A tyrosine in a loop of translation initiation factor IF-1, next to a proline, was the most distinctive residue of the site on this target. A 63-residue minibinder lay with two helices across that loop and the neighbouring strands. All structures and effects on binding described here are a structure prediction model's guesses, presumably reasonable but never measured.

Target sequence: MIPQFRRRRKKEKSNEERLREDLAQKKESNFLQVRGTVEELLPSAMFRVRLDNGHEVLAHLSGKMRMYRIRLLPGDAVTLEMTPYDLTKGRITYRH

Starting binder sequence: SSNMLPAERAENLRYIRKAIRIIAELKRELAANKRAGNKDRAAELERRIRFTESILAIHRAKQ

At the start, the binder's first helix ran along target residues S29 to Q33 and reached P84 and the tyrosine, Y85. Its second helix met the same loop, along with target Q33, V34, L51 to N53, H55 and M82. Each design made one change to the parent, meaning the best design so far, and was compared with it.

## Design 1: Y15Q

The predicted effect of Y15Q, in the first helix, was positive. The tyrosine had rested against target L32 and Q33, whereas glutamine kept only the Q33 contact and added a hydrogen bond to that residue's backbone. Satisfying a polar group on the strand was probably worth more than the ring's packing. This design became the parent.

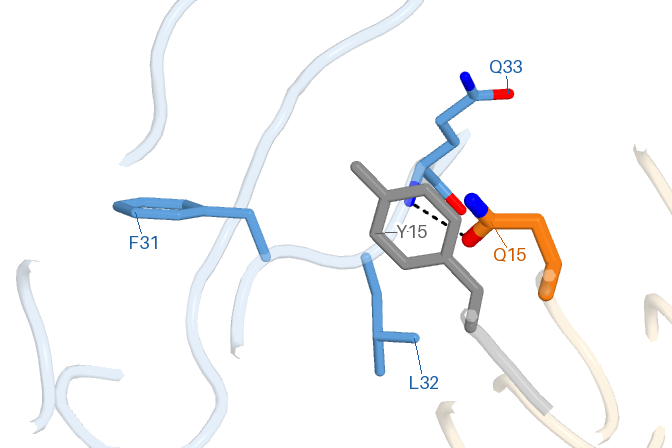
Y15Q is shown with the old side chain in gray, the new one in orange, and target F31, L32 and Q33 in blue. The close-ups each come from a single predicted structure, whose polar contacts are dashed; the text counts only contacts that most of the models share.

## Design 2: A19W

With A19W, one turn further along, predicted binding was far weaker. Alanine had sat against target L32, and with tryptophan the binder could not be placed reliably. The large ring may not have fitted, although there were no dependable new contacts to confirm this.

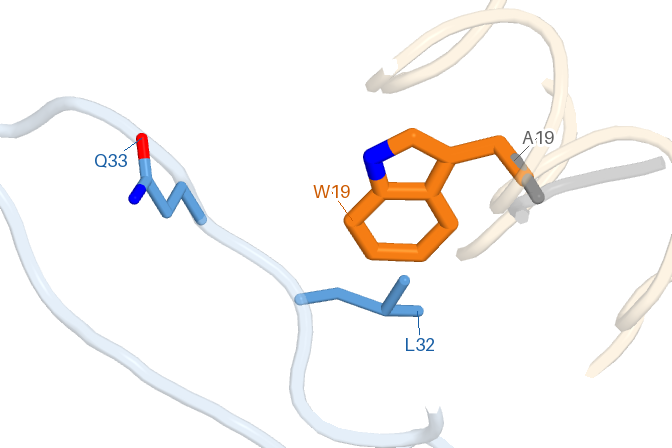
A19W is shown beside target L32 and Q33.

## Design 3: F51H

The design carrying F51H, in the second helix, was predicted to bind much more weakly. Phenylalanine had bridged target L51, H55, M82 and L87, but histidine reached only M82 and L87. Binder I55 also shifted from target N53 to L32, and binder E11 lost a hydrogen bond to target Q33. A smaller, more polar ring apparently suited this largely hydrophobic patch poorly.

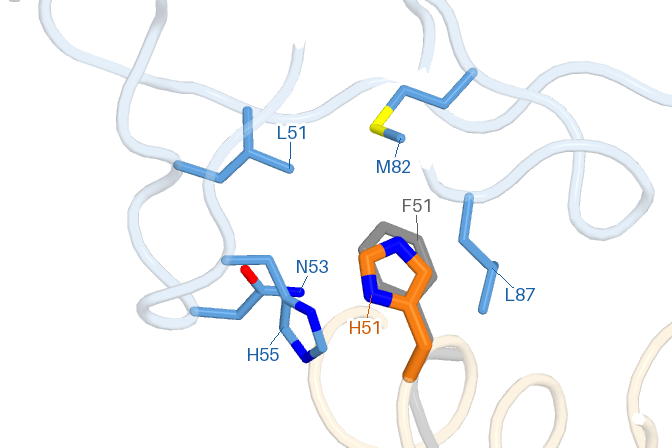
F51H is shown among target L51, N53, H55, M82 and L87.

## Design 4: I55V

I55V, in the second helix, left predicted binding about the same. Isoleucine had touched target V34 and N53, while the shorter valine touched V34 alone, suggesting that this N53 contact contributed little. The parent was retained.

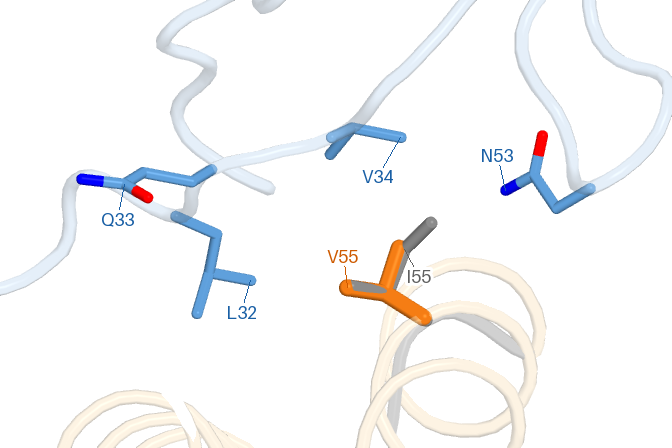
I55V is shown with target L32, Q33, V34 and N53.

## Design 5: I55Y

At the same position, I55Y had a strongly negative predicted effect. Tyrosine kept target V34, left N53, and spread onto L32 and Q33, bonding to the Q33 backbone. Meanwhile, binder E11, Q15 and H59 all lost their hydrogen bonds to Q33. The bulky ring seemed to displace a polar network more valuable than its own contacts.

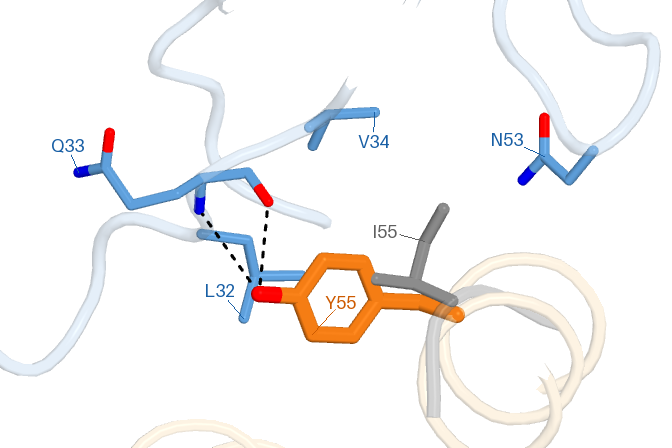
I55Y is shown against target L32, Q33, V34 and N53.

## Design 6: E25F

Predicted binding was much weaker after E25F, in the first helix. Glutamate had formed a hydrogen bond with target Y85, which phenylalanine only grazed, and binder R21 lost its bond to the backbone of target S29. The tyrosine was probably better served here by a hydrogen-bond acceptor than by another ring.

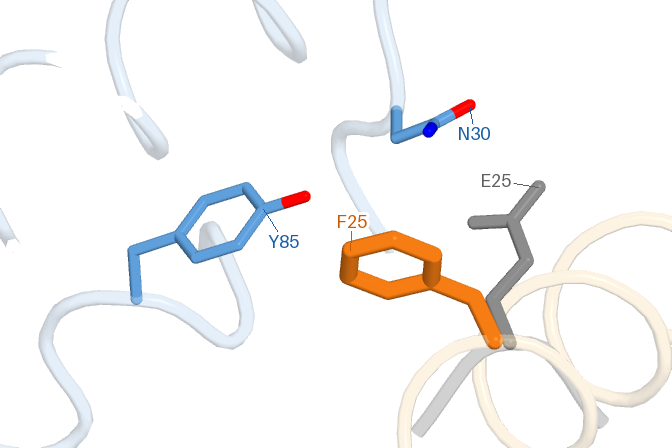
E25F is shown near target N30 and Y85.

## Design 7: I22V

The first-helix change I22V gave a design predicted to bind far more weakly. Isoleucine had spanned target N30, L32 and P84, and valine no longer reached L32. Removing a single carbon may have left a gap where the binder joined these separate stretches of the target.

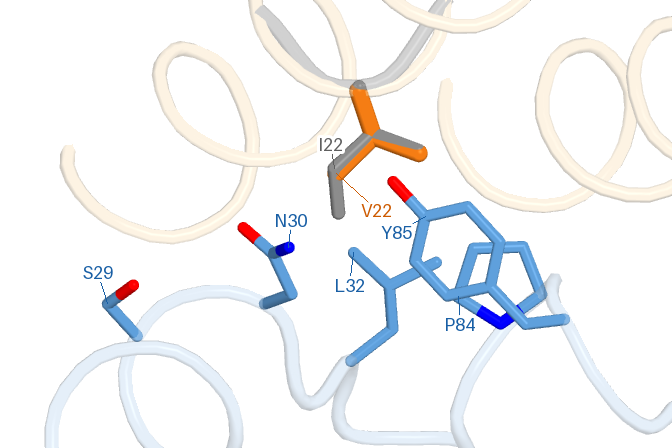
I22V is shown with target S29, N30, L32, P84 and Y85.

## Design 8: F51E

For F51E, in the second helix, the predicted effect was strongly negative. No trustworthy arrangement of the complex emerged once the ring contacting target L51, H55, M82 and L87 was gone. Burying a charge is costly, and as with histidine, the result suggested that this patch needed a nonpolar partner.

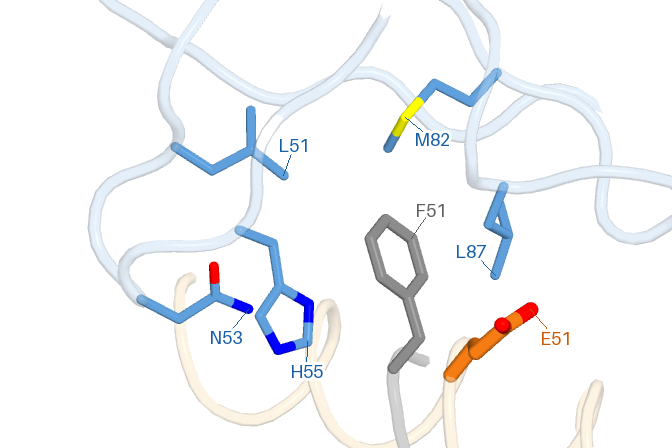
F51E is shown beside target L51, N53, H55, M82 and L87.

## Design 9: I22Q

I22Q, in the first helix, made predicted binding much weaker. Glutamine still touched target L32 and P84, and replaced the packing against N30 with a hydrogen bond to its backbone. Binder R21, however, lost its bond to target S29. Together with I22V, this suggested that the position needed both reach and hydrophobic character.

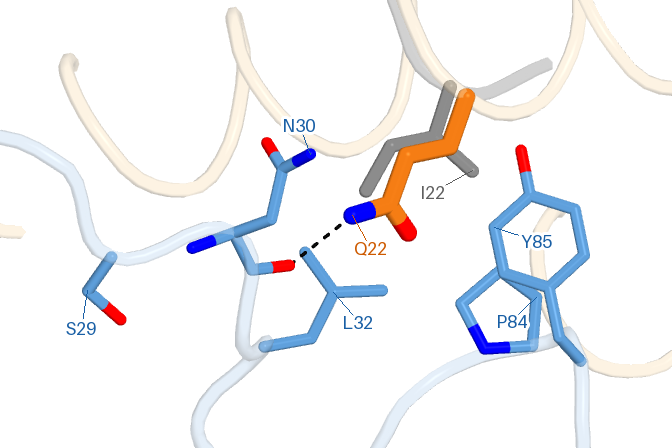
I22Q is shown among target S29, N30, L32, P84 and Y85.

## Design 10: R21L

With R21L in its first helix, the binder was predicted to bind far more weakly. Arginine had donated hydrogen bonds to target N30 and the S29 backbone. Leucine, whose side chain cannot make such bonds, found no lasting contact, and binder I22 also lost touch with N30. Arginine probably helped hold this helical part of the target against the binder.

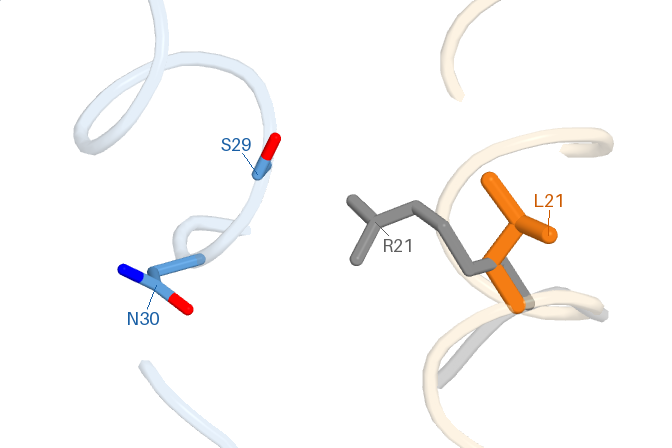
R21L is shown next to target S29 and N30.

## Design 11: K18W

K18W, also in the first helix, had a large negative predicted effect. In the starting design, lysine had lain against target S29 and L32 and bonded to the F31 backbone. Tryptophan instead contacted N30 and bonded to its backbone. Binder Q15 gained a bond to the F31 backbone, but R21 lost its bond to target S29 and I22 its contact with target N30. The broad ring likely disturbed neighbours that the slender lysine had accommodated.

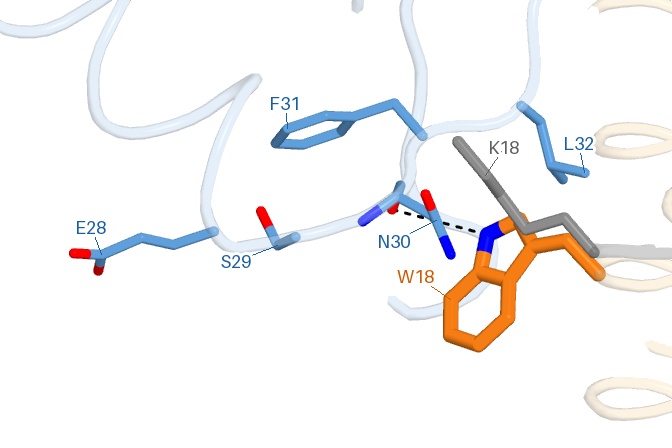
K18W is shown along target E28, S29, N30, F31 and L32.

## Design 12: T52L

Predicted binding was weaker with T52L, in the second helix. Both threonine and leucine leaned on target P84, so the contacts did not explain the loss. The larger side chain may simply have fitted less well.

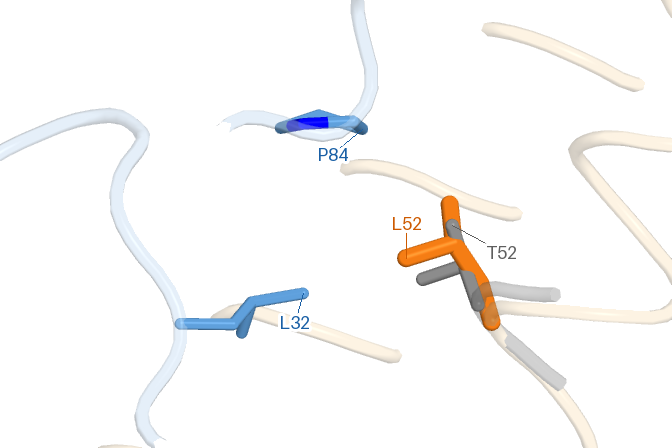
T52L is shown with target L32 and P84.

## Design 13: R48Q

The design with R48Q, in the second helix, was predicted to bind more tightly. Glutamine preserved arginine's contacts with target P84, Y85 and L87 and added a hydrogen bond to the Y85 backbone. The shorter, neutral side chain plausibly placed its amide at a good distance from the loop. This design became the parent, carrying both Y15Q and R48Q.

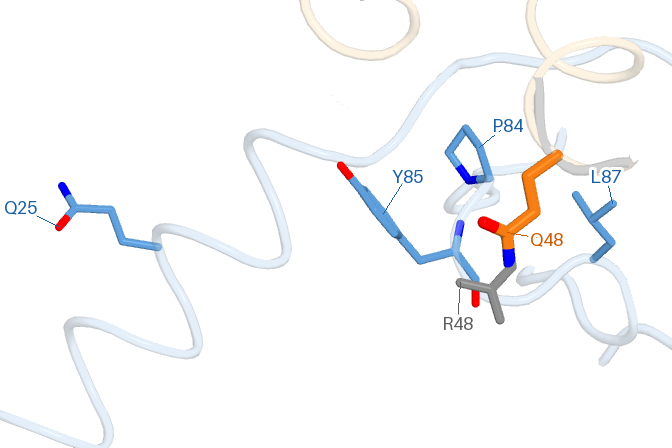
R48Q is shown near target Q25, P84, Y85 and L87.

## Design 14: I58L

The predicted effect of I58L, late in the second helix, was neutral. Leucine covered target D52 and N53 as isoleucine had, consistent with their similar size and chemistry. Binder K18 gained a hydrogen bond to the backbone of target E28 without evident benefit, and the change was not kept.

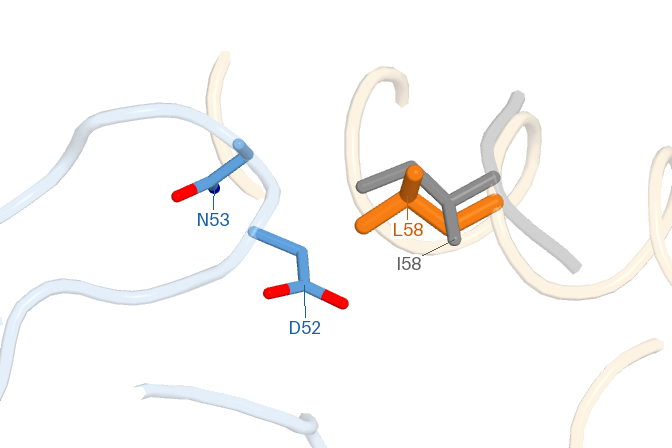
I58L is shown against target D52 and N53.

## Design 15: R47Y

After R47Y, in the second helix, predicted binding was essentially unchanged. Arginine had only brushed target L87, whereas tyrosine lay against L87 and H55 and formed a hydrogen bond with H55. Binder Q48 gained a bond to the backbone of target P84 but lost its L87 contact. Gains and losses may have cancelled, and the parent stayed in place.

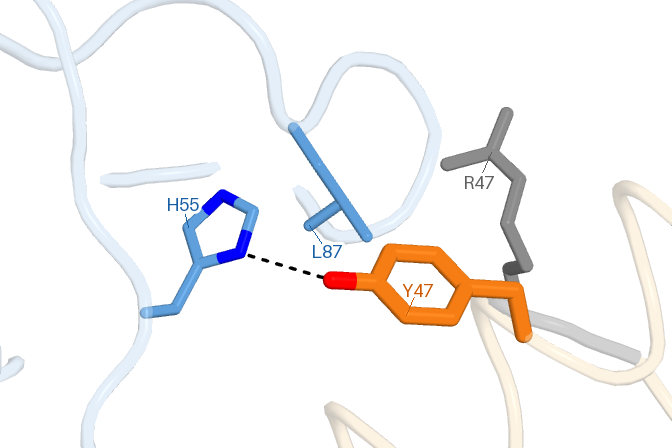
R47Y is shown beside target H55 and L87.

## Design 16: T52N

T52N, in the second helix, led to far weaker predicted binding. Asparagine kept threonine's contact with target P84 and added a hydrogen bond to its backbone, but binder A19 parted from target L32 and Q48 from P84. Given the leucine result too, the surrounding packing probably depended on threonine's compact shape.

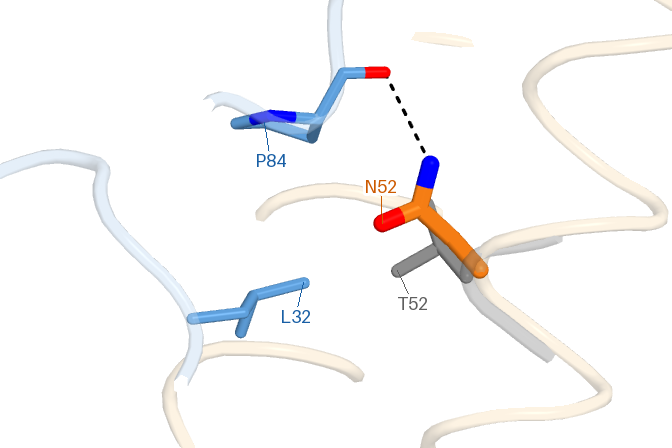
T52N is shown near target L32 and P84.

## The best design

Design 13, combining Y15Q and R48Q, was the best overall. It was predicted to bind far more tightly than the starting binder, and its interface was modelled with confidence.

Final binder sequence: SSNMLPAERAENLRQIRKAIRIIAELKRELAANKRAGNKDRAAELERQIRFTESILAIHRAKQ

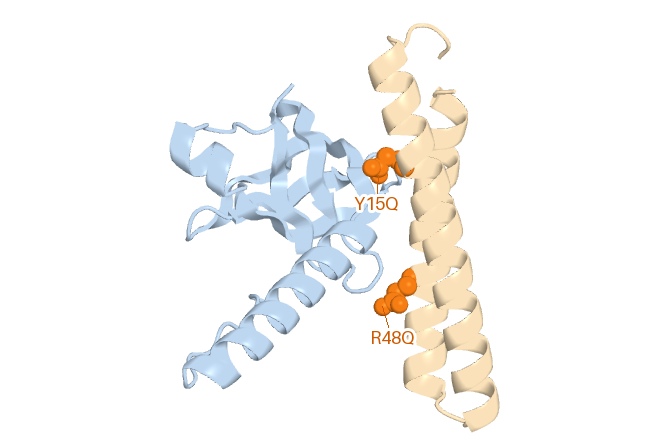
The final complex is shown with the target in pale blue, the binder in pale orange, and the side chains changed by Y15Q and R48Q as orange spheres.

## What the target wanted

The predictions favored a hydrophobic centre on the binder: phenylalanine at 51 against target L51, H55, M82 and L87, and isoleucine at 22 spanning target N30, L32 and P84. Nearby they favored compact side chains, namely alanine at 19, threonine at 52, and isoleucine or valine at 55. Position 58 accepted isoleucine or leucine, and position 47 arginine or tyrosine.

Around that centre, the predictions favored polar side chains, many of them bonding to the target's backbone. Glutamines at binder positions 15 and 48 reached the backbones of target Q33 and Y85, while K18 and R21 reached those of target F31 and S29. Binder E25 supplied a further hydrogen bond to Y85.

The changes to avoid were large aromatic rings at binder positions 18, 19, 25 and 55, polar replacements at 22 and 51, a shorter side chain at 22, leucine at 21, and leucine or asparagine at 52. A new hydrogen bond was not enough in itself: where it came at the cost of the neighbours' established contacts, predicted binding was unchanged at best and usually much weaker.